User: Which surface of this bacterial cupin does the nanobody cover?
Target: MKATIKYFDKAQEYYFQEGCFITEVSNSSDDEGLSIVQARVEPGRTTAWHFLTESVERYVILEGCGEVELGKQEISRVKAGDVVIIPAGMLQRITNNGKQDLKFLAICSPRFKTESYREG
Starting nanobody: QVQLQESGGGLVQAGGSLRLSCAASGNLSRYISLGWYRQAPGKEREFVAGIGRTGTHYADSVKGRFTISRDNAKNTVYLQMNSLKPEDTAVYYCAAQLGYDSPTYWGQGTQVTVSS

Structure prediction before any mutation:
């Protein structure tokens, strides 16, 4: 791996069928160990149930607050600064029950690949 | 590898309607997300409408006036724009994602101009 800078580019933000907007920060074969995206969930929205087969996913909450559900267990409230750590194979979704955008980094190790994603 | 071609733009009077089309290469059902975005002169590109496997989503400024749809047999995404306003004047872009780890693919855009 060579030292590099991945510049954040909001113009590349796109609507994702999971119910949120995604901006990819880093996800390439140059760093197989980890990927990073920023997710933005609008007020009143809930992401779709899903799990990853091969990666641990971490939500690092940047702005706002939310209600996270893991393995269809009880709702846990999270706010800016909190980290949600989600093992491979665990169902997950998050709801923005506030009045402002919920923003978080989604960090996967090893890096996220499309074939790891499963709808729940 | 993904090619998107927008059409249907033009000049229309306020209150009028237009239907934009976006022809996509390959099988439309393979895309995980499809959407329309627009950029007015001097402004940043903004989301207009999106369609995924589970439903549709609209920007607040167009909700109730615009409808996104798709025809998988024709590999085409549509944006029906009704009750057009001068502030809807922009270049409209079609965008698509093939996978969760692929880049967003953008069309070249089609101009929509709404005169008062």
């Amino acid at each position: 791996m060579k030292a590099t800078i991945k510049y954040f580019d909001k113009a590349q933000e796109y609507y994702f069928q999971e119910g949120c907007f995604i901006t990819e920060v880093s996800n390439s074969s140059d760093d197989e160990g980890l990927s990073i995206v920023q997710a933005r969930v609008e007020p009143g929205r809930t992401t779709a149930w899903h799990f990853l087969t091969e990666s641990v996913e971490r939500y690092v909450i940047l702005e706002g607050c939310g209600e996270v559900e893991l393995g269809k267990q009880e709702i846990s409230r999270v706010k800016a600064g909190d980290v949600v750590i989600i093992p491979a194979g665990m169902l997950q979704r998050i709801t923005n029950n506030g009045k402002q955008d919920l923003k978080f980094l989604a960090i996967c190790s090893p890096r996220f690949k499309t074939e790891s994603y499963r709808e729940g | 590898q993904v090619q998107l071609q927008e059409s249907g733009g033009g000049l229309v009077q306020a209150g009028g309607s237009l239907r934009l089309s976006c022809a996509a290469s390959g099988n439309l059902s393979r895309y995980i997300s499809l959407g329309w975005y627009r950029q007015a002169p001097g402004k940043e590109r903004e989301f207009v409408a999106g369609i995924g496997r589970t439903g549709t989503h609209y920007a607040d400024s167009v909700k109730g006036r615009f409808t996104i749809s798709r025809d998988n047999a024709k590999n085409t995404v549509y944006l029906q724009m009704n009750s057009l306003k001068p502030e809807d004047t922009a270049v409209y872009y079609c965008a698509a994602q093939l996978g969760y780890d692929s880049p967003t693919y953008w069309g070249q855009g089609t101009q929509v101009t709404v005169s008062s």

Reply: It covers a strand bearing target Tyr14, Tyr15 and Phe16, the flanking Gln12 and Gln17, and a patch around Phe112 and Thr114. The structures are models, so every binding effect is a prediction. Numbering is sequential along each chain, with no antibody scheme. The best design so far is the template, and every replacement is in the binder.

User: Is Ile32→Leu/His57→Trp an upgrade over the starting template?

Reply: No, a large predicted downgrade. In CDR2, His57 packs against target Tyr15 and hydrogen-bonds to Glu42, while CDR1's Ile32 grazes Phe16. Tryptophan may be too bulky, but the variant has no reliable pose to inspect.

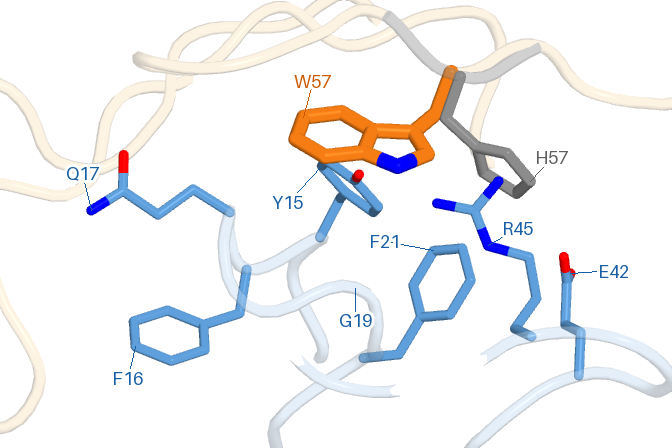
His57→Trp overlaid on the template's pose near target Tyr15 and Glu42, with the old side chain gray, the new orange and target residues blue. Each close-up shows one of several predicted models, with close polar atoms joined by dashes; the text follows the consensus of the predictions, so the two can differ.

User: Does Gly52→Arg/Gly99→Arg/Tyr100→His/Thr104→Lys weaken or strengthen the grip?

Reply: It weakens the modeled grip greatly. CDR3's Tyr100 lies against target Phe16, Phe112, Thr114 and Tyr117. Shrinking that ring while adding three long cations may disrupt the fit, though the variant's placement is uncertain.

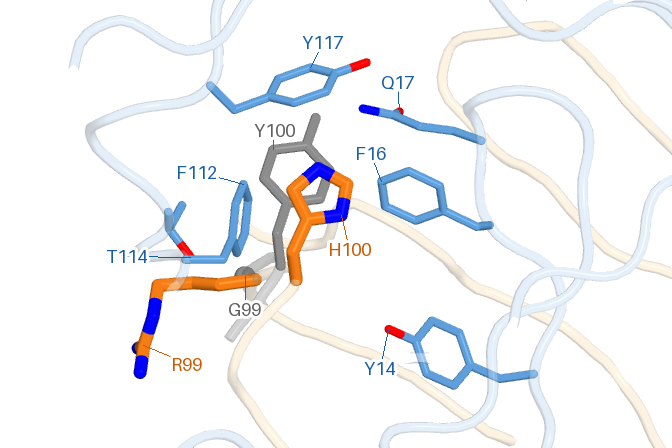
Tyr100→His and Gly99→Arg overlaid on the template's pose near target Phe16, Phe112 and Thr114.

User: Say we introduce Ile32→Gln/His57→Trp/Tyr100→Trp. Gain, loss or no real change?

Reply: A large predicted loss. The hydrogen bonds from His57 to target Glu42 and from Tyr100 to Gln17 are both at risk. Without a trustworthy pose, no single replacement can be blamed.

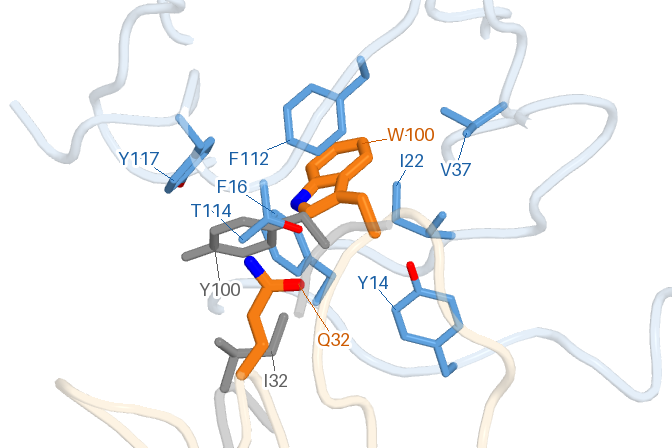
Tyr100→Trp and Ile32→Gln near target Tyr14, Phe16 and Phe112.

User: What is your verdict on Ile32→Leu/Gln97→Trp/Gly99→Ser: help, hindrance or neither?

Reply: A predicted hindrance. CDR3's Gln97 rests on target Tyr14, where tryptophan might crowd the interface. The model settles on no clear arrangement, so that remains a guess.

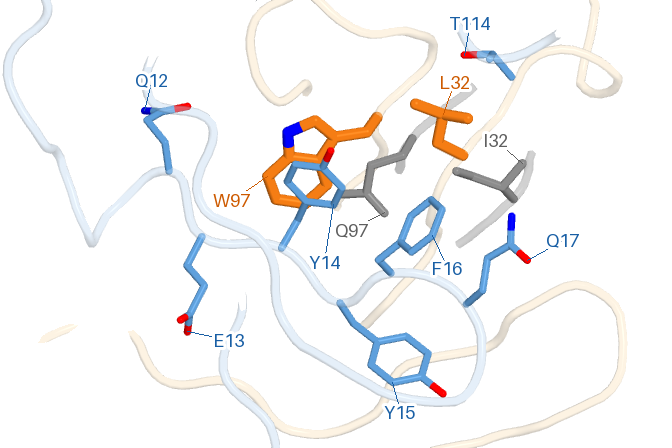
Gln97→Trp and Ile32→Leu near target Tyr14 and Phe16.

User: Label Thr54→Leu/His57→Leu as gain, loss or neutral.

Reply: A predicted loss. Thr54 only brushes target Gln17, but leucine at 57 cannot reproduce histidine's hydrogen bond to Glu42. That may matter, although the pose is unresolved.

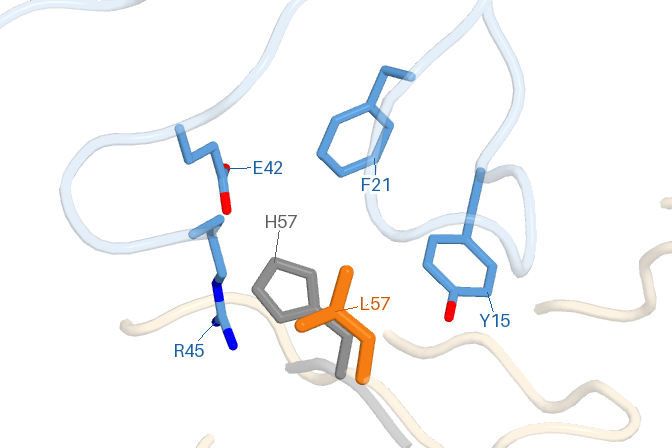
His57→Leu near target Tyr15, Phe21 and Glu42.

User: Claim: Gln97→Lys/Asp101→Gly binds better than the template. Agree or disagree?

Reply: Agree, it is predicted to bind far better, and becomes the template. Lys97 keeps the packing on target Tyr14 and adds a salt bridge to Glu24. Gly101 gives up aspartate's hydrogen bonds to Thr114, escapes a like charge at Glu115, and bonds to Glu24 through its backbone. The pose shifts, bringing binder Ile32 and Ser33 onto Tyr14. Both replacements plausibly suit this acidic neighborhood.

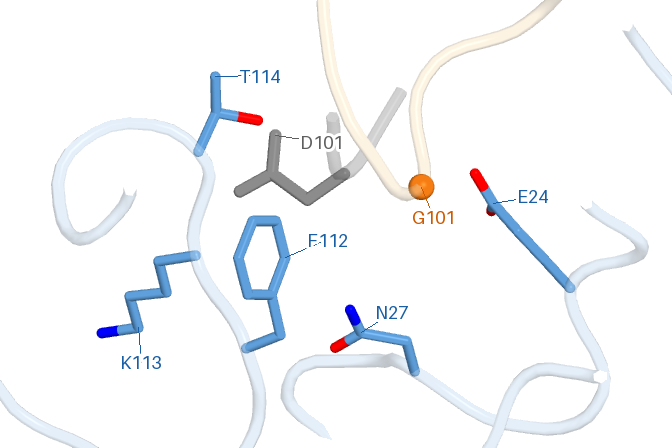
Asp101→Gly near target Glu24, Lys113 and Thr114.

User: Is Gly52→Thr/Tyr100→Val/Thr104→Leu an upgrade?

Reply: Yes, a large predicted upgrade, and the new template. Thr52 packs against target Tyr15, Phe16 and Gln17, where glycine offered little. Val100 keeps only tyrosine's Phe112 contact, while Leu104 gains packing and a backbone hydrogen bond at Gln12. As the binder shifts, its Tyr37 switches from the backbone of target Tyr15 to that of Glu13, and its Glu44 pairs with target Lys10. Broader coverage of the strand may outweigh the lost ring.

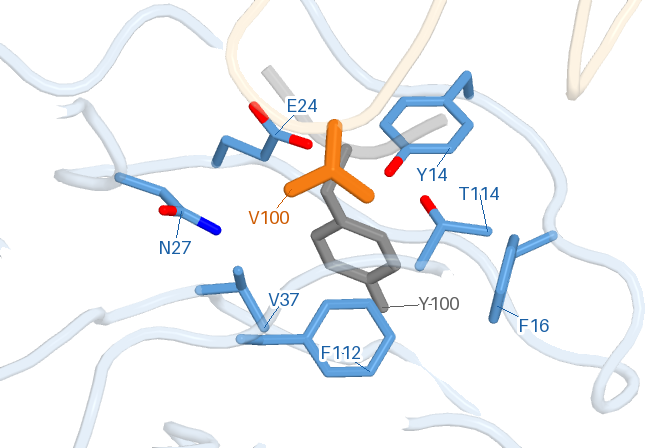
Tyr100→Val near target Phe16, Glu24 and Phe112.

User: Does Ile32→Phe/Lys97→Arg loosen or tighten the grip?

Reply: It loosens it, in the prediction. Phe32 keeps target Tyr14 and Phe16 and reaches Thr114, and Arg97 preserves the Glu24 salt bridge. These contacts do not explain the decline.

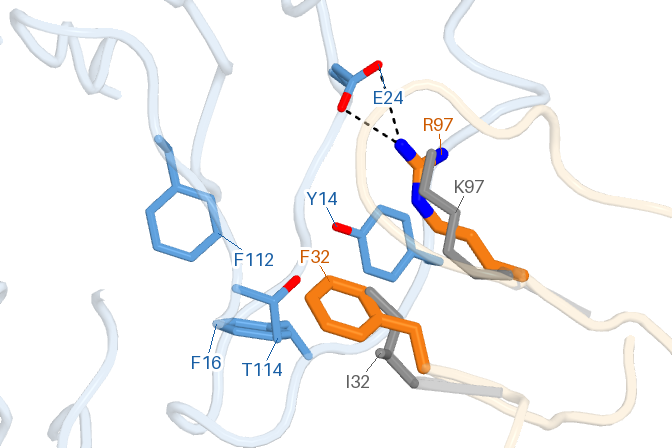
Ile32→Phe and Lys97→Arg near target Tyr14, Phe16 and Glu24.

User: Suppose we make Ser102→Lys/Pro103→Tyr. Gain, loss or no real change?

Reply: No real change is predicted, so the template stays. Tyr103 settles against target Gln12, which proline skimmed, but Lys102, like serine, hardly meets Glu24. Both positions seem peripheral.

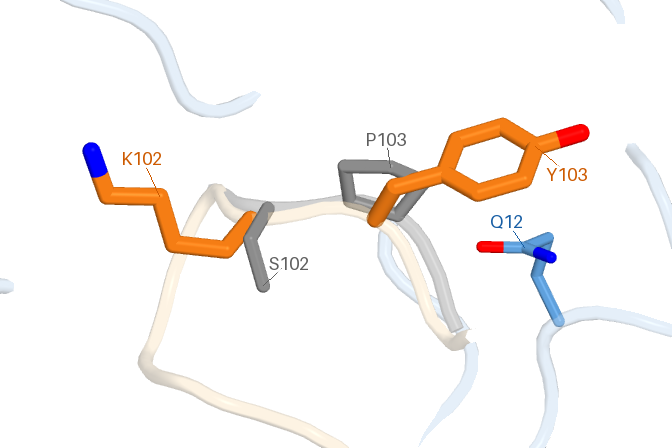
Pro103→Tyr and Ser102→Lys with target Gln12.

User: Does Thr52→Gly/Lys97→Gln/Val100→Tyr/Gly101→Asp help, hinder or neither?

Reply: It hinders predicted binding severely. These starting residues shift the pose and restore the hydrogen bonds to target Thr114, but forfeit both links to Glu24 and threonine's packing along the strand. The Glu24 arrangement appears the more valuable.

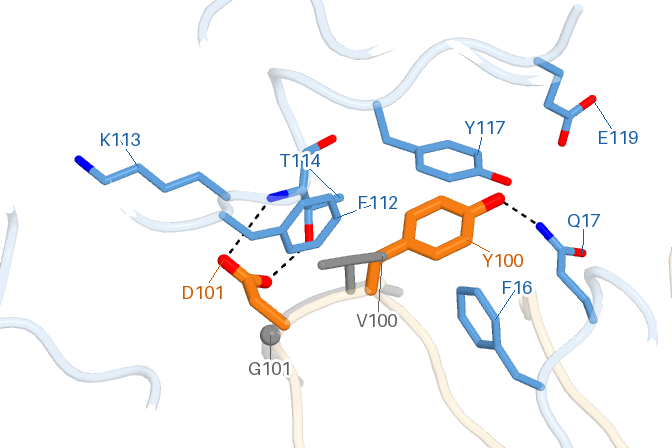
Val100→Tyr and Gly101→Asp near target Phe112, Lys113 and Thr114, with the old binder overlaid on the new pose.

User: Label Leu28→Ile/Thr54→Gly/Leu98→Val/Ser102→Ile: gain, loss or neutral?

Reply: A predicted gain, carried forward as the template. Gly54 surrenders threonine's packing and hydrogen bond at target Gln17, positions 28 and 98 make no lasting contact, and 102 still only skims Glu24. The benefit may be indirect: binder Ile32 now reaches target Thr114, Val100 reaches Asn27, and Leu104 reaches Tyr14, although binder Arg53 loses a salt bridge to Glu119.

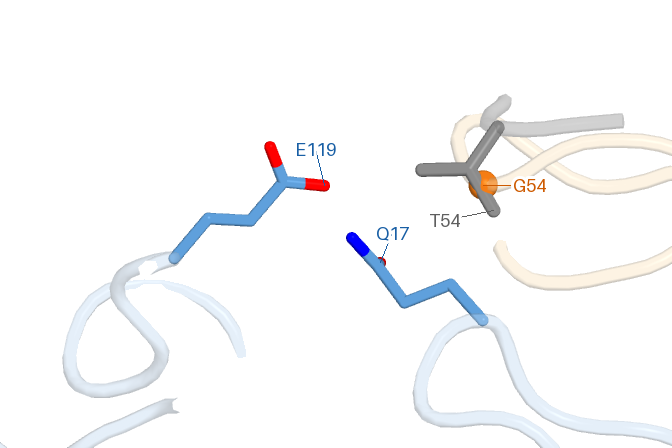
Thr54→Gly near target Gln17 and Glu119.

User: Claim: Lys97→Glu/Val100→Leu/Gly101→Asn outbinds the template. Agree?

Reply: Disagree; it is expected to bind far worse. Glu97 puts a negative charge where lysine pairs with target Glu24. Repulsion is plausible, but no dependable pose emerges, and two neighbors change too.

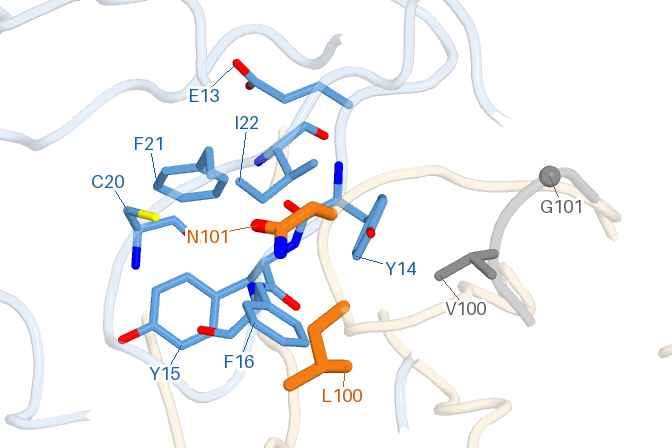
Val100→Leu and Gly101→Asn overlaid on the template's pose, with target Tyr14, Phe16 and Ile22.

User: Would Lys97→Ser/Pro103→Glu/Leu104→Arg be an upgrade?

Reply: No, a steep predicted downgrade. Arg104 retains leucine's contacts and adds a hydrogen bond to the backbone of target Glu13, while Glu103 stays marginal. Ser97 still touches Tyr14 but loses the Glu24 salt bridge, the likeliest cost.

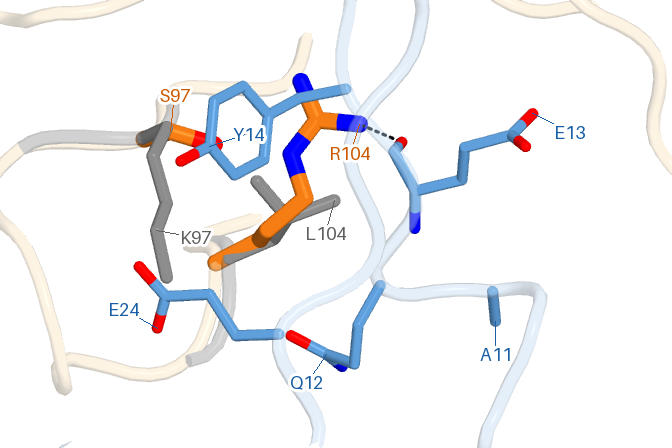
Leu104→Arg and Lys97→Ser near target Gln12, Tyr14 and Glu24.

User: Does Thr52→Tyr/Val100→Gln/Gly101→Gln/Pro103→Asn strengthen or weaken the hold?

Reply: It weakens the computed hold sharply. Tyr52 misses target Phe16, and Gln101 lacks glycine's backbone bond to Glu24. Gln100 trades packing on Asn27 and Phe112 for hydrogen bonds around Thr114. Those bonds and Asn103's packing on Gln12 apparently cannot compensate.

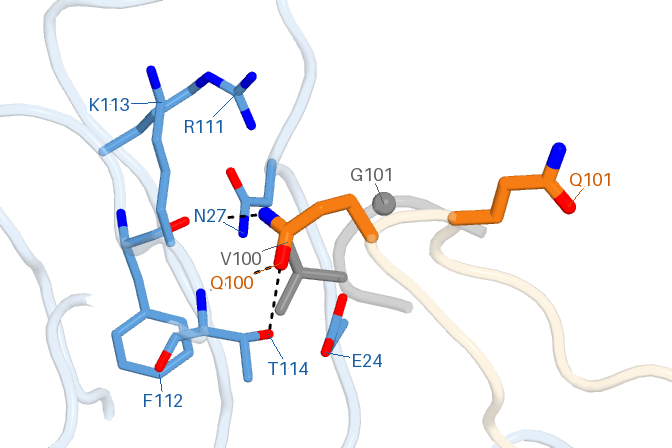
Val100→Gln and Gly101→Gln near target Glu24, Phe112 and Thr114.

User: Say we try Thr52→Tyr/Arg53→Asn/Val100→Asp/Ile102→Pro. Gain, loss or no change?

Reply: A heavy predicted loss. Tyr52 again misses target Phe16, and Asp100 leaves Phe112 for Lys113 and Thr114, close to the like-charged Glu115. Asn53 and Pro102 lose what were faint contacts. Poorer nonpolar packing and repulsion may both contribute.

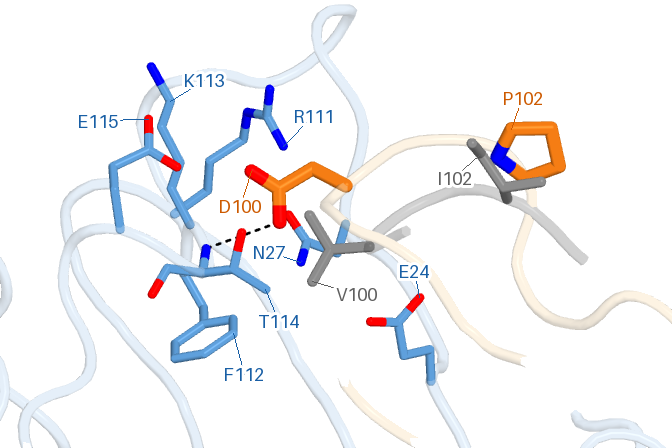
Val100→Asp and Ile102→Pro near target Phe112, Lys113 and Glu115.

User: What is the verdict on Ser33→Lys/Ile102→Thr/Leu104→Phe?

Reply: A major predicted hindrance. Ser33 hydrogen-bonds to the backbone of target Tyr15; the longer lysine bonds to Ala11 and Glu13 instead. Phe104 loses Tyr14 and the backbone bond to Gln12, while Thr102 remains marginal. The pose shifts and binder Ile32 leaves target Phe16, suggesting a poorer alignment along the strand.

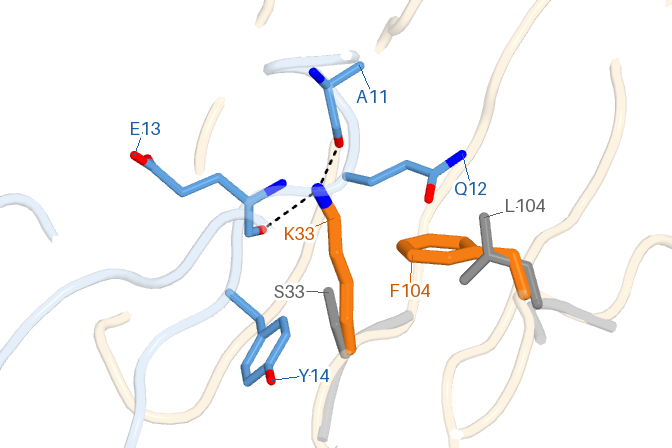
Ser33→Lys and Leu104→Phe near target Ala11, Gln12 and Tyr14, with the old binder overlaid on the new pose.

User: Is Gly54→Asp/Leu104→Asp a gain, a loss or neutral?

Reply: A predicted loss. Asp54 hydrogen-bonds to target Gln17 but sits near the acidic Glu119. Asp104 holds Gln12 yet loses leucine's packing on Tyr14. Either could be responsible.

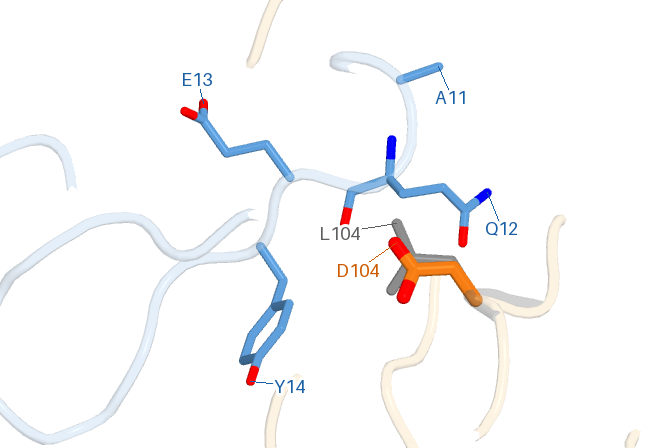
Leu104→Asp near target Gln12 and Tyr14.

User: Which design comes out best, and what does this target want?

Reply: The best is the Leu28→Ile/Gly52→Thr/Thr54→Gly/Gln97→Lys/Leu98→Val/Tyr100→Val/Asp101→Gly/Ser102→Ile/Thr104→Leu variant, predicted to bind far better than the start: QVQLQESGGGLVQAGGSLRLSCAASGNISRYISLGWYRQAPGKEREFVAGITRGGTHYADSVKGRFTISRDNAKNTVYLQMNSLKPEDTAVYYCAAKVGVGIPLYWGQGTQVTVSS

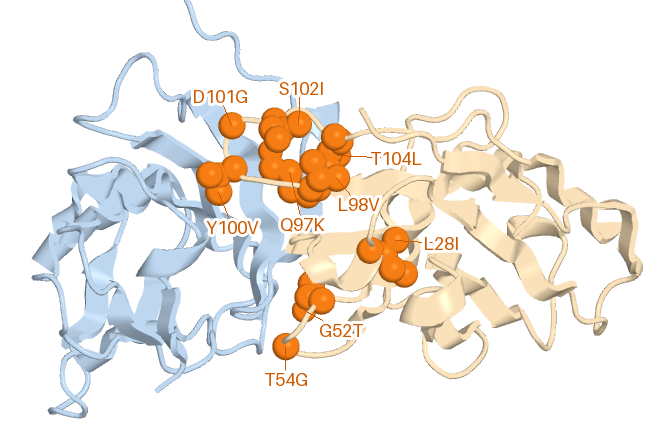
The final complex, with the target pale blue, the binder pale orange and side chains that differ from the start as orange spheres.

The predictions favor pairing target Glu24 with binder Lys97 and the backbone of Gly101. They favor modest side chains along the target's aromatic strand: Ile32 on Tyr14 and Phe16, Ser33 bonding to the Tyr15 backbone, Thr52 across Tyr15 to Gln17, and Leu104 on Gln12 and Tyr14. Binder Val100 supplies compact nonpolar packing on target Phe112, while binder Phe47 and His57 cover Tyr15 and Phe21, with the histidine also bonding to Glu42.

Since the replacements come in groups, these individual preferences are inferences. The models argue against acidic side chains near target Glu24, Glu115 or Glu119, bulky ones at binder positions 33, 52 and 57, and trading the Glu24 links for hydrogen bonds to Thr114.